# Replacements in a minibinder for the UPF0250 protein HKO88_09215

A methionine sits on a strand at the binding site of HKO88_09215, a UPF0250 protein from a Xanthomonadales bacterium, with a tyrosine and several aliphatic side chains nearby. The starting design is an 80-residue minibinder that meets this surface with two helices and the loop between them. All structures and binding effects here are computed estimates, which only experiments could confirm.

Target sequence: MASVNPPKNTQNEQETLFEFPCKFPVKAMGRDEKSLEALVTGIVLRHAELWMDEPVTTIPSSSGTYLSVTVTIEATSKPQLDRIYQDLTDCEQVLIAL

Starting binder sequence: QMTKEERREFLRAFLENLVESFKEEPSGRFLLRERVAHQFRRYGFPASFAEEFFKDLTNAPTEEEAKKLLKSAIEYIERR

Computed backbone of the complex, before any changes:
Amino acid sequence: MASVNPPKNTQNEQETLFEFPCKFPVKAMGRDEKSLEALVTGIVLRHAELWMDEPVTTIPSSSGTYLSVTVTIEATSKPQLDRIYQDLTDCEQVLIAL
Amino acid sequence: QMTKEERREFLRAFLENLVESFKEEPSGRFLLRERVAHQFRRYGFPASFAEEFFKDLTNAPTEEEAKKLLKSAIEYIERR
């Protein structure tokens, strides 16, 4: 008889780190082109509302080649965030979404 | 689609953005770690690099230590 059950502990089902609703700054980075802010903002706001009407902000990279766009939202669930990030990832102009 | 030099410049900007995000919220609780690890893999870096960087950055006691971690990560990327 061989033992098939090594000791294991599936503690990964511990709770998420997020308590919803929460303030969540969605960040996306791409090349510094004027359309990037509008594209990112449009994607994010299809799924969420701005947190307390905070304005969308942009920060160029130190080289000036890239632009980081931050849309701060009221996040209501993990599936909502997953949908936002999937759409950002599908956008060719978005190189990275955080 | 990116040249090697463009990829390095981009990853530098990405790491700078991550450090800024940790300065705003040092716990990093709002960052979806699996998404960041995915981005590292997409650009040719192992997920373990991302996990180690997040751990070290979260544990950095000062902005000075965070800047040292950023410099080391950039050097690692640029040597590749």

Every replacement is in the binder. Each mutant is built on, and compared with, the working design, meaning the highest-ranked sequence up to that point.

## p.Leu32Arg

Leu32, in the binder's second helix, rests against target Phe18, Lys78 and Tyr85. Its replacement by arginine is predicted to be advantageous, and the mutant becomes the working design.

Arg32 keeps the Tyr85 contact and forms a salt bridge with target Asp82, while binder Val36 gains a contact with target Leu98. Arginine probably suits this spot because its long stem can lie against a ring while its charged tip reaches a carboxylate.

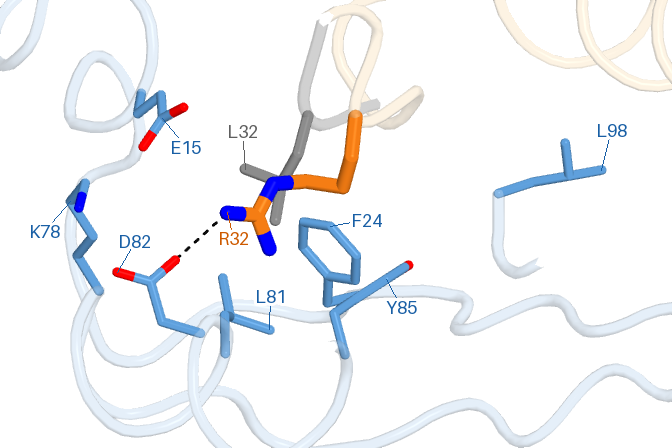
Close-up of p.Leu32Arg, with the old side chain in gray, the new one in orange and target residues, including Lys78, Asp82 and Tyr85, in blue. In every panel, a dashed line is a polar contact in that particular model; the description keeps to bonds found in a majority of the models.

## p.Ala13Ile

In the first helix, the methyl group of Ala13 touches target Tyr66. With isoleucine here, the mutant ranks lower and is set aside.

Ile13 contacts target Met29 and Ser61 instead, but binder Glu9 and Glu16 lose their hydrogen bonds to target Thr65 and Ser62, respectively. The larger side chain may hold the helix away from that target loop.

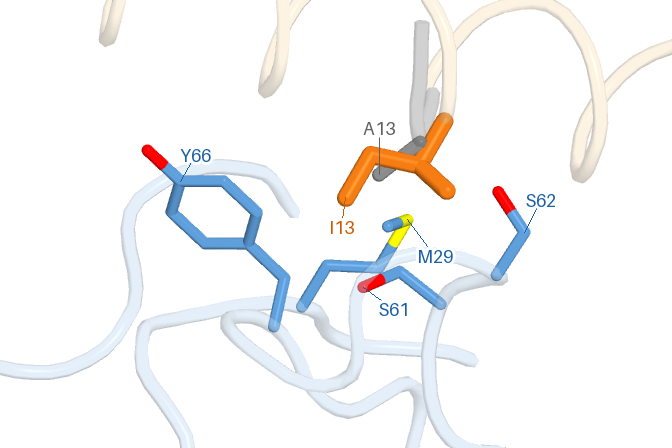
Position 13 in p.Ala13Ile, shown with target Met29, Ser61, Ser62 and Tyr66.

## p.His38Gly

His38, in the second helix, has no lasting contact with the target. Glycine is predicted to be tolerated, ranking about level, so the working design keeps histidine.

Gly38 makes no contact either. Binder Glu24 gains a salt bridge to target Lys27 and binder Arg32 meets target Leu98, without a net benefit.

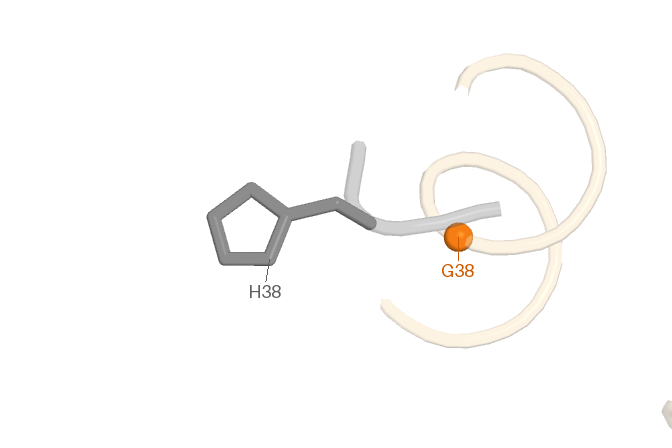
The p.His38Gly site, with no target residue near enough to draw.

## p.Phe10Val

Phe10, in the first helix, nestles among target Met29, Tyr66, Leu95 and Ile96. Valine leaves the modelled interaction about as strong as before and is not carried forward.

Val10 loses Met29 but keeps the other partners. A few contacts elsewhere also lapse, including the hydrogen bond from binder Glu9 to target Thr65. A smaller hydrophobic side chain seems to cover enough of this patch.

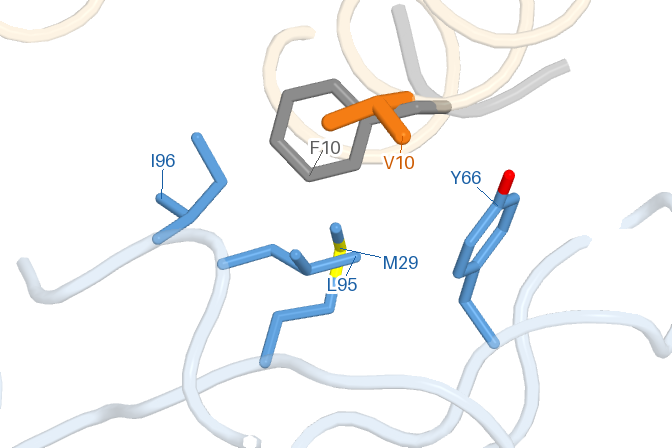
Close-up of p.Phe10Val among target Met29, Tyr66, Leu95 and Ile96.

## p.Glu6Trp

Early in the first helix, Glu6 forms a salt bridge with target Arg31 and a backbone hydrogen bond with target Tyr66. The tryptophan mutant is a poorer predicted binder, and Glu6 stays.

Trp6 lies against Arg31, but both polar interactions are gone. Contact with a neutral ring apparently does not make up for them.

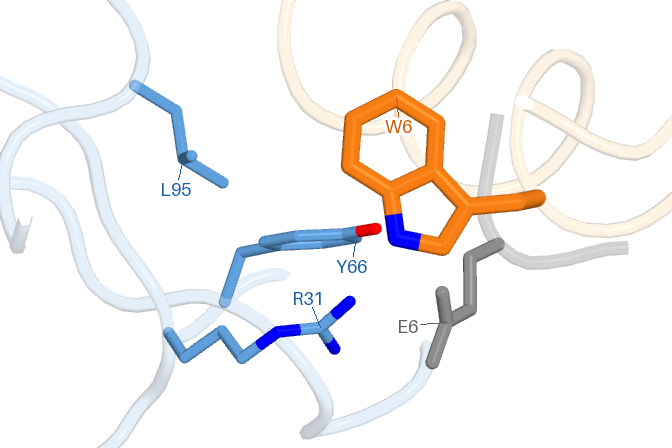
The p.Glu6Trp replacement beside target Arg31, Tyr66 and Leu95.

## p.Arg29Phe

Arg29, in the binder's connecting loop, leans on target Phe18. With phenylalanine in its place, the design is less likely to bind, by the model, and is dropped.

Phe29 finds no stable partner, and the binder shifts. Binder Glu9 trades target Thr65 for Ser61 and Ser62, while binder Ala13 leaves target Tyr66. Arginine's reach and flexibility may help seat the loop in a way that a rigid ring cannot.

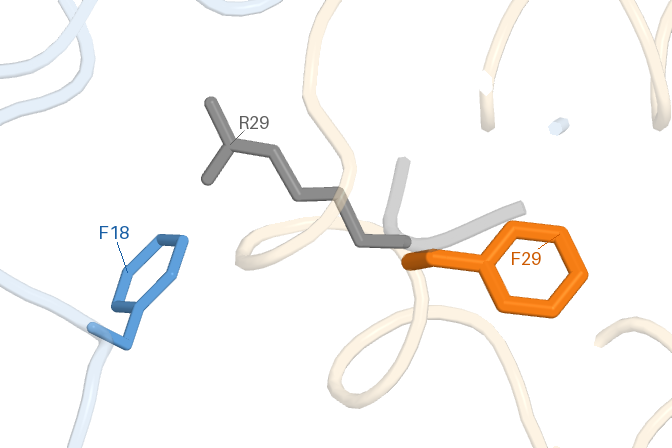
Loop position 29 in p.Arg29Phe, with target Phe18.

## p.Ala13Thr

Threonine now takes the place of Ala13, the small residue against target Tyr66. The modelled interaction gets weaker, so alanine is retained.

Like isoleucine, Thr13 touches target Met29 and Ser61, and hydrogen bonds from binder Glu9 and Glu16 to the target loop are lost. Both residues branch at the beta carbon, which takes up room near the backbone and suits a helix less well than alanine does.

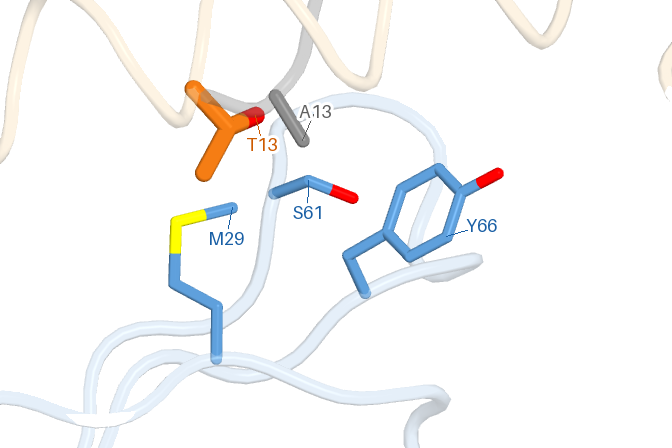
View of p.Ala13Thr next to target Met29, Ser61 and Tyr66.

## p.Phe14Trp/p.Arg32Leu

Phe14, in the first helix, contacts target Met29, Ile96 and Leu98, while Arg32 pairs with target Asp82 and lies along target Tyr85. Together, tryptophan at 14 and a return to leucine at 32 are predicted to be damaging, and neither is kept.

The binder moves. Trp14 holds Ile96 and Leu98 but loses Met29, Leu32 touches target Phe24 in place of arginine's partners, and binder Glu16 lets go of target Ser62. Undoing the earlier arginine gain plausibly contributes, but the effect of tryptophan cannot be separated out.

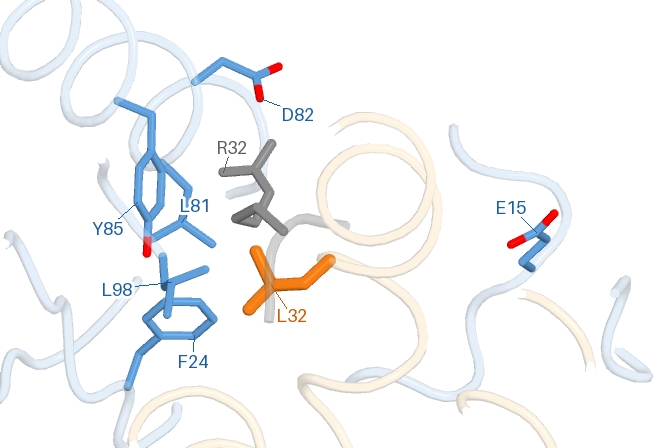
The p.Arg32Leu replacement of the double mutant, with target residues including Phe24, Asp82 and Tyr85.

## p.Phe10Leu

Leucine replaces the Phe10 ring, which sits among target Met29, Tyr66, Leu95 and Ile96. The ranking is essentially unchanged, and the working design continues with phenylalanine.

Leu10 behaves like valine, keeping all of these partners except Met29. The two mutants suggest that hydrophobic contact matters more here than aromatic character.

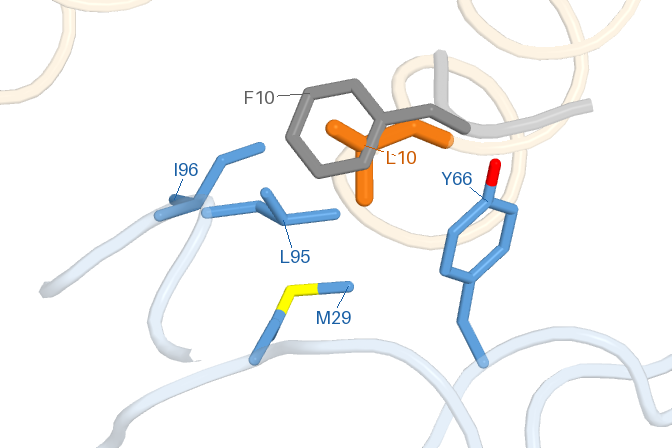
Position 10 in p.Phe10Leu, surrounded by target Met29, Tyr66, Leu95 and Ile96.

## p.Glu16Lys

Glu16, in the first helix, hydrogen-bonds to both the side chain and the backbone of target Ser62. Reversing its charge with lysine gives a poorer predicted binder, which is discarded.

Lys16 has no persistent contact, and hydrogen bonds from binder Glu9 and Tyr43 also disappear, although binder Arg35 gains one to target Thr89. A carboxylate can accept hydrogen bonds from a hydroxyl and a backbone amide, whereas charged lysine only donates, which probably explains the loss.

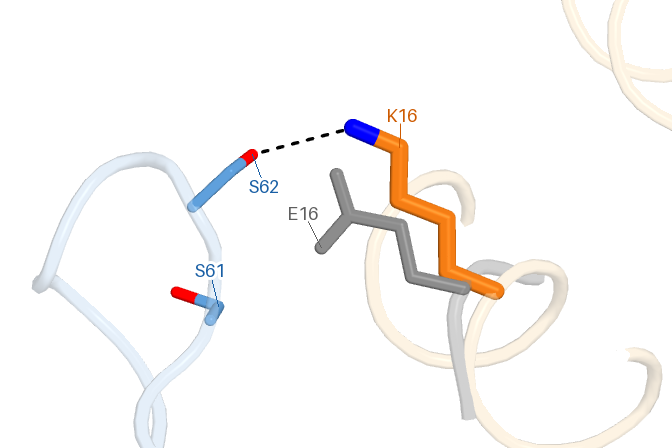
Close-up of p.Glu16Lys near target Ser61 and Ser62.

## p.Arg12Ser

Arg12, also in the first helix, only grazes target Ser62. Serine is predicted to be tolerated, but brings no gain and is not adopted.

Ser12 has no regular target partner, suggesting that this position is peripheral. The salt bridge between binder Glu6 and target Arg31 also lapses without evident cost, so that bond alone may not be decisive.

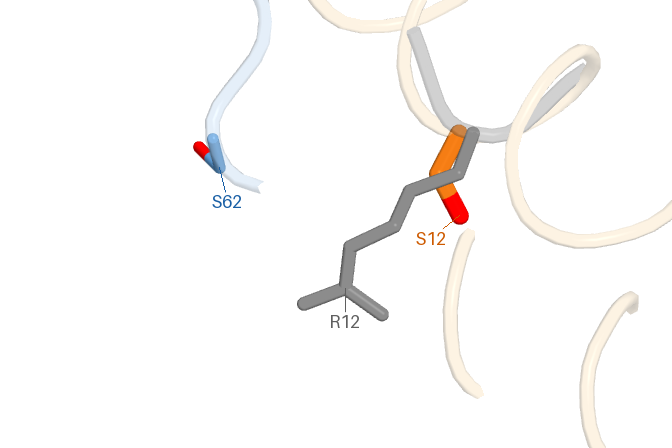
The p.Arg12Ser replacement alongside target Ser62.

## p.Glu6Ile

Isoleucine replaces Glu6, the partner of target Arg31 and Tyr66. This mutant ranks lower, leaving the working design as it is.

Ile6 just brushes those residues, and a new hydrogen bond from binder Arg35 to target Thr89 does not compensate. As with tryptophan, the salt bridge and the backbone hydrogen bond vanish together, suggesting that a polar, acidic residue fits this edge better than a hydrophobic one.

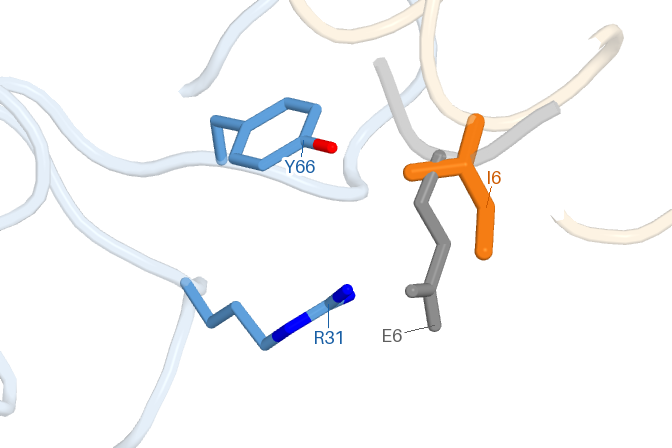
View of p.Glu6Ile with target Arg31 and Tyr66.

## p.Ala13Lys

Lysine puts a long, charged side chain where Ala13 meets target Tyr66. By the model, this mutant is far less likely to bind, and it is rejected.

No reliable bound arrangement emerges, so its contacts cannot be described. Crowding would account for all the replacements tried here, and lysine may add the cost of burying a charge.

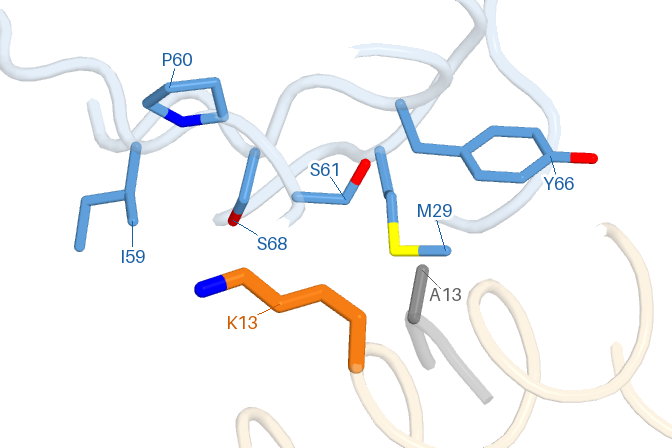
The p.Ala13Lys site, with target residues including Met29, Ile59, Ser61, Tyr66 and Ser68.

## p.Arg29Leu

Leucine takes over from Arg29, the loop residue against target Phe18. The replacement is predicted to be damaging, so arginine remains.

Leu29 makes no lasting contact and the binder shifts again. Binder Leu31 takes up contact with Phe18 as binder Phe30 loses it, and binder Glu6 parts from target Arg31 and Tyr66. Neither hydrophobic substitute reproduces arginine's contact, which hints that its length or polarity helps position the loop.

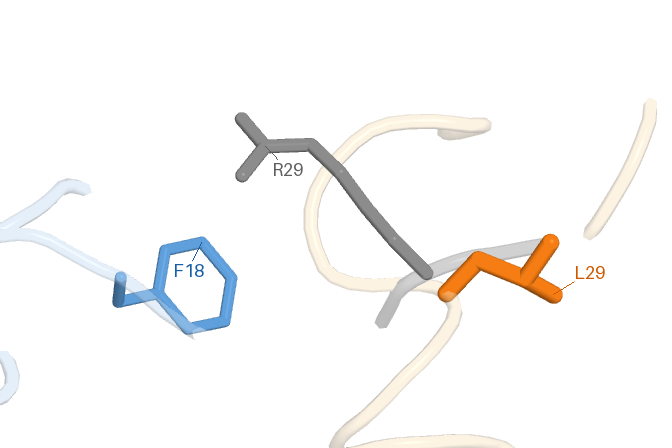
Close-up of p.Arg29Leu and target Phe18.

## p.Leu31Gly

Leu31, in the same loop, makes only glancing contact with target Leu98. With glycine, the modelled interaction gets stronger, and this mutant becomes the working design.

Gly31 has no steady partner, but the binder settles differently. Binder Asn17 and Ser21 now touch target Lys27, and binder Glu24 forms a salt bridge with it. Meanwhile, binder Phe30 leaves target Phe18 and Pro25, and binder Arg32 loses its bridge to target Asp82. Glycine's backbone freedom may let the loop accommodate a better overall fit.

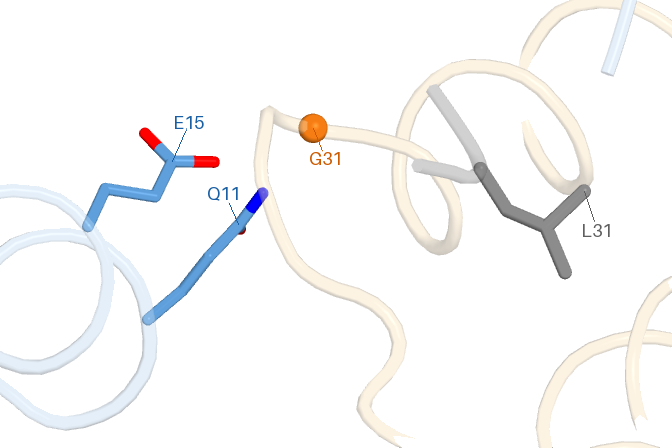
The p.Leu31Gly site, with the old binder laid onto the new pose and target Gln11 and Glu15 drawn.

## p.Leu18Val/p.Ala37Leu

Leu18, in the first helix, lightly touches target Leu98, while Ala37, in the second, has no consistent target contact. With valine at 18 and leucine at 37, the mutant is a much better predicted binder, and both replacements enter the working design.

Val18 sits more firmly against Leu98, Leu37 still lacks a target partner, and binder Tyr43 loses its packing against target Leu95 and Ile96. These changes hardly explain so large a gain. Packing within the binder may improve, but neither replacement can be credited alone.

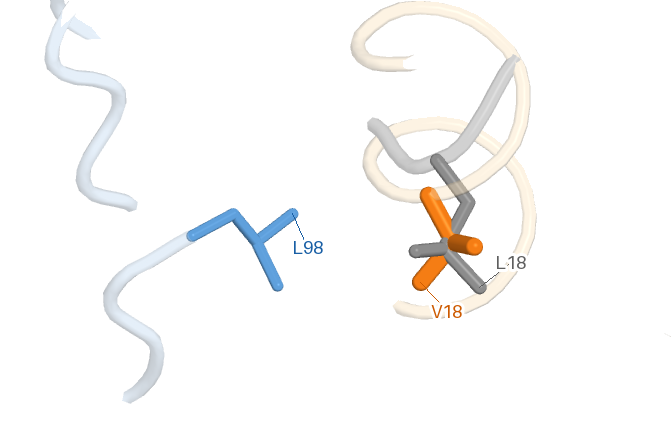
The p.Leu18Val replacement of the double mutant, beside target Leu98.

## p.His38Gly in the updated background

His38 still has no sustained target contact when it is again replaced by glycine. This time the mutant ranks higher and is carried forward.

Gly38 makes no contact itself, but its neighbor Gln39 gains a hydrogen bond to the backbone of target Ala97. Glycine may allow a local adjustment that helps only in the new pose. Its earlier neutral result shows that a predicted effect can depend on the surrounding sequence.

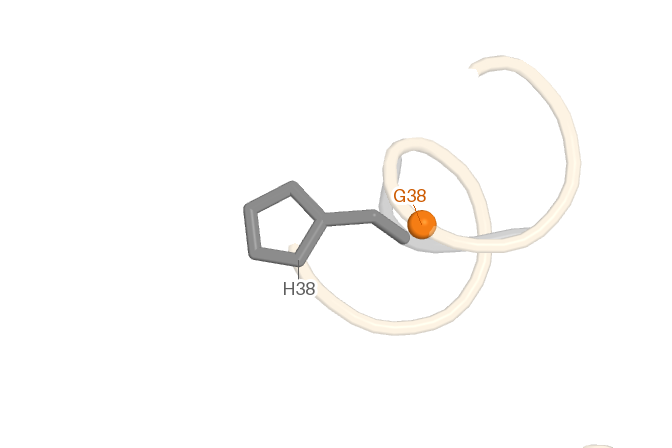
Position 38 in p.His38Gly on the updated background, with no target residue within drawing range.

## The final design and what the target favors

This last mutant, p.Leu18Val/p.Leu31Gly/p.Leu32Arg/p.Ala37Leu/p.His38Gly, is the best overall. It ranks far above the starting design, and its interface is predicted with confidence.

Final binder sequence: QMTKEERREFLRAFLENVVESFKEEPSGRFGRRERVLGQFRRYGFPASFAEEFFKDLTNAPTEEEAKKLLKSAIEYIERR

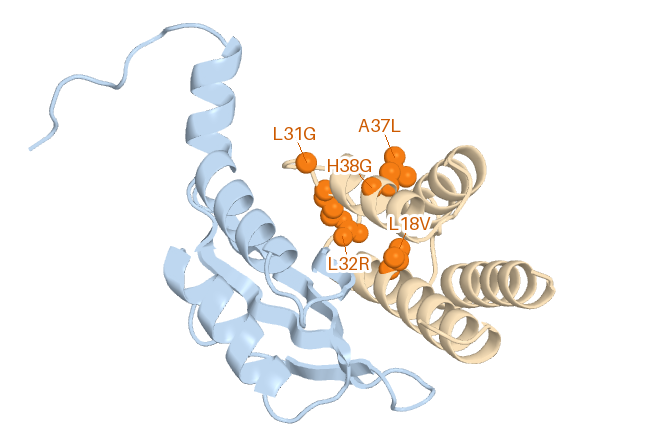
The final complex, with the target in pale blue, the binder in pale orange and side chains that differ from the start as orange spheres.

The predictions favor a hydrophobic face on the binder's first helix, with Phe10, Ala13, Phe14 and Val18 covering target Met29, Tyr66, Leu95, Ile96 and Leu98. Position 10 accepts phenylalanine, leucine or valine, while position 13 favors alanine over every larger residue tried. Polar side chains border this face: binder Glu9 bonds to target Ser63 and Thr65, Glu16 to target Ser62, and Asn17 to target Ser68.

In the binder's loop, Phe30 sits among target Phe20, Cys22, Phe24 and Leu81, Arg29 bonds to the backbone of target Lys23, and glycine is favored at 31. From the second helix, Arg35 rests on target Tyr85, while Gln39 and Tyr43 bond to the backbone of target Ala97 and Leu95, respectively. Arginine at 32 is favored in the earlier pose, although its salt bridge does not persist. Leu37, tested only alongside Val18, and Gly38 appear to act indirectly, if Leu37 contributes at all.

The predictions argue against bulk or charge at binder position 13, lysine at 16, and hydrophobic replacements for Glu6 or Arg29, though the evidence on Glu6 comes from the earlier pose.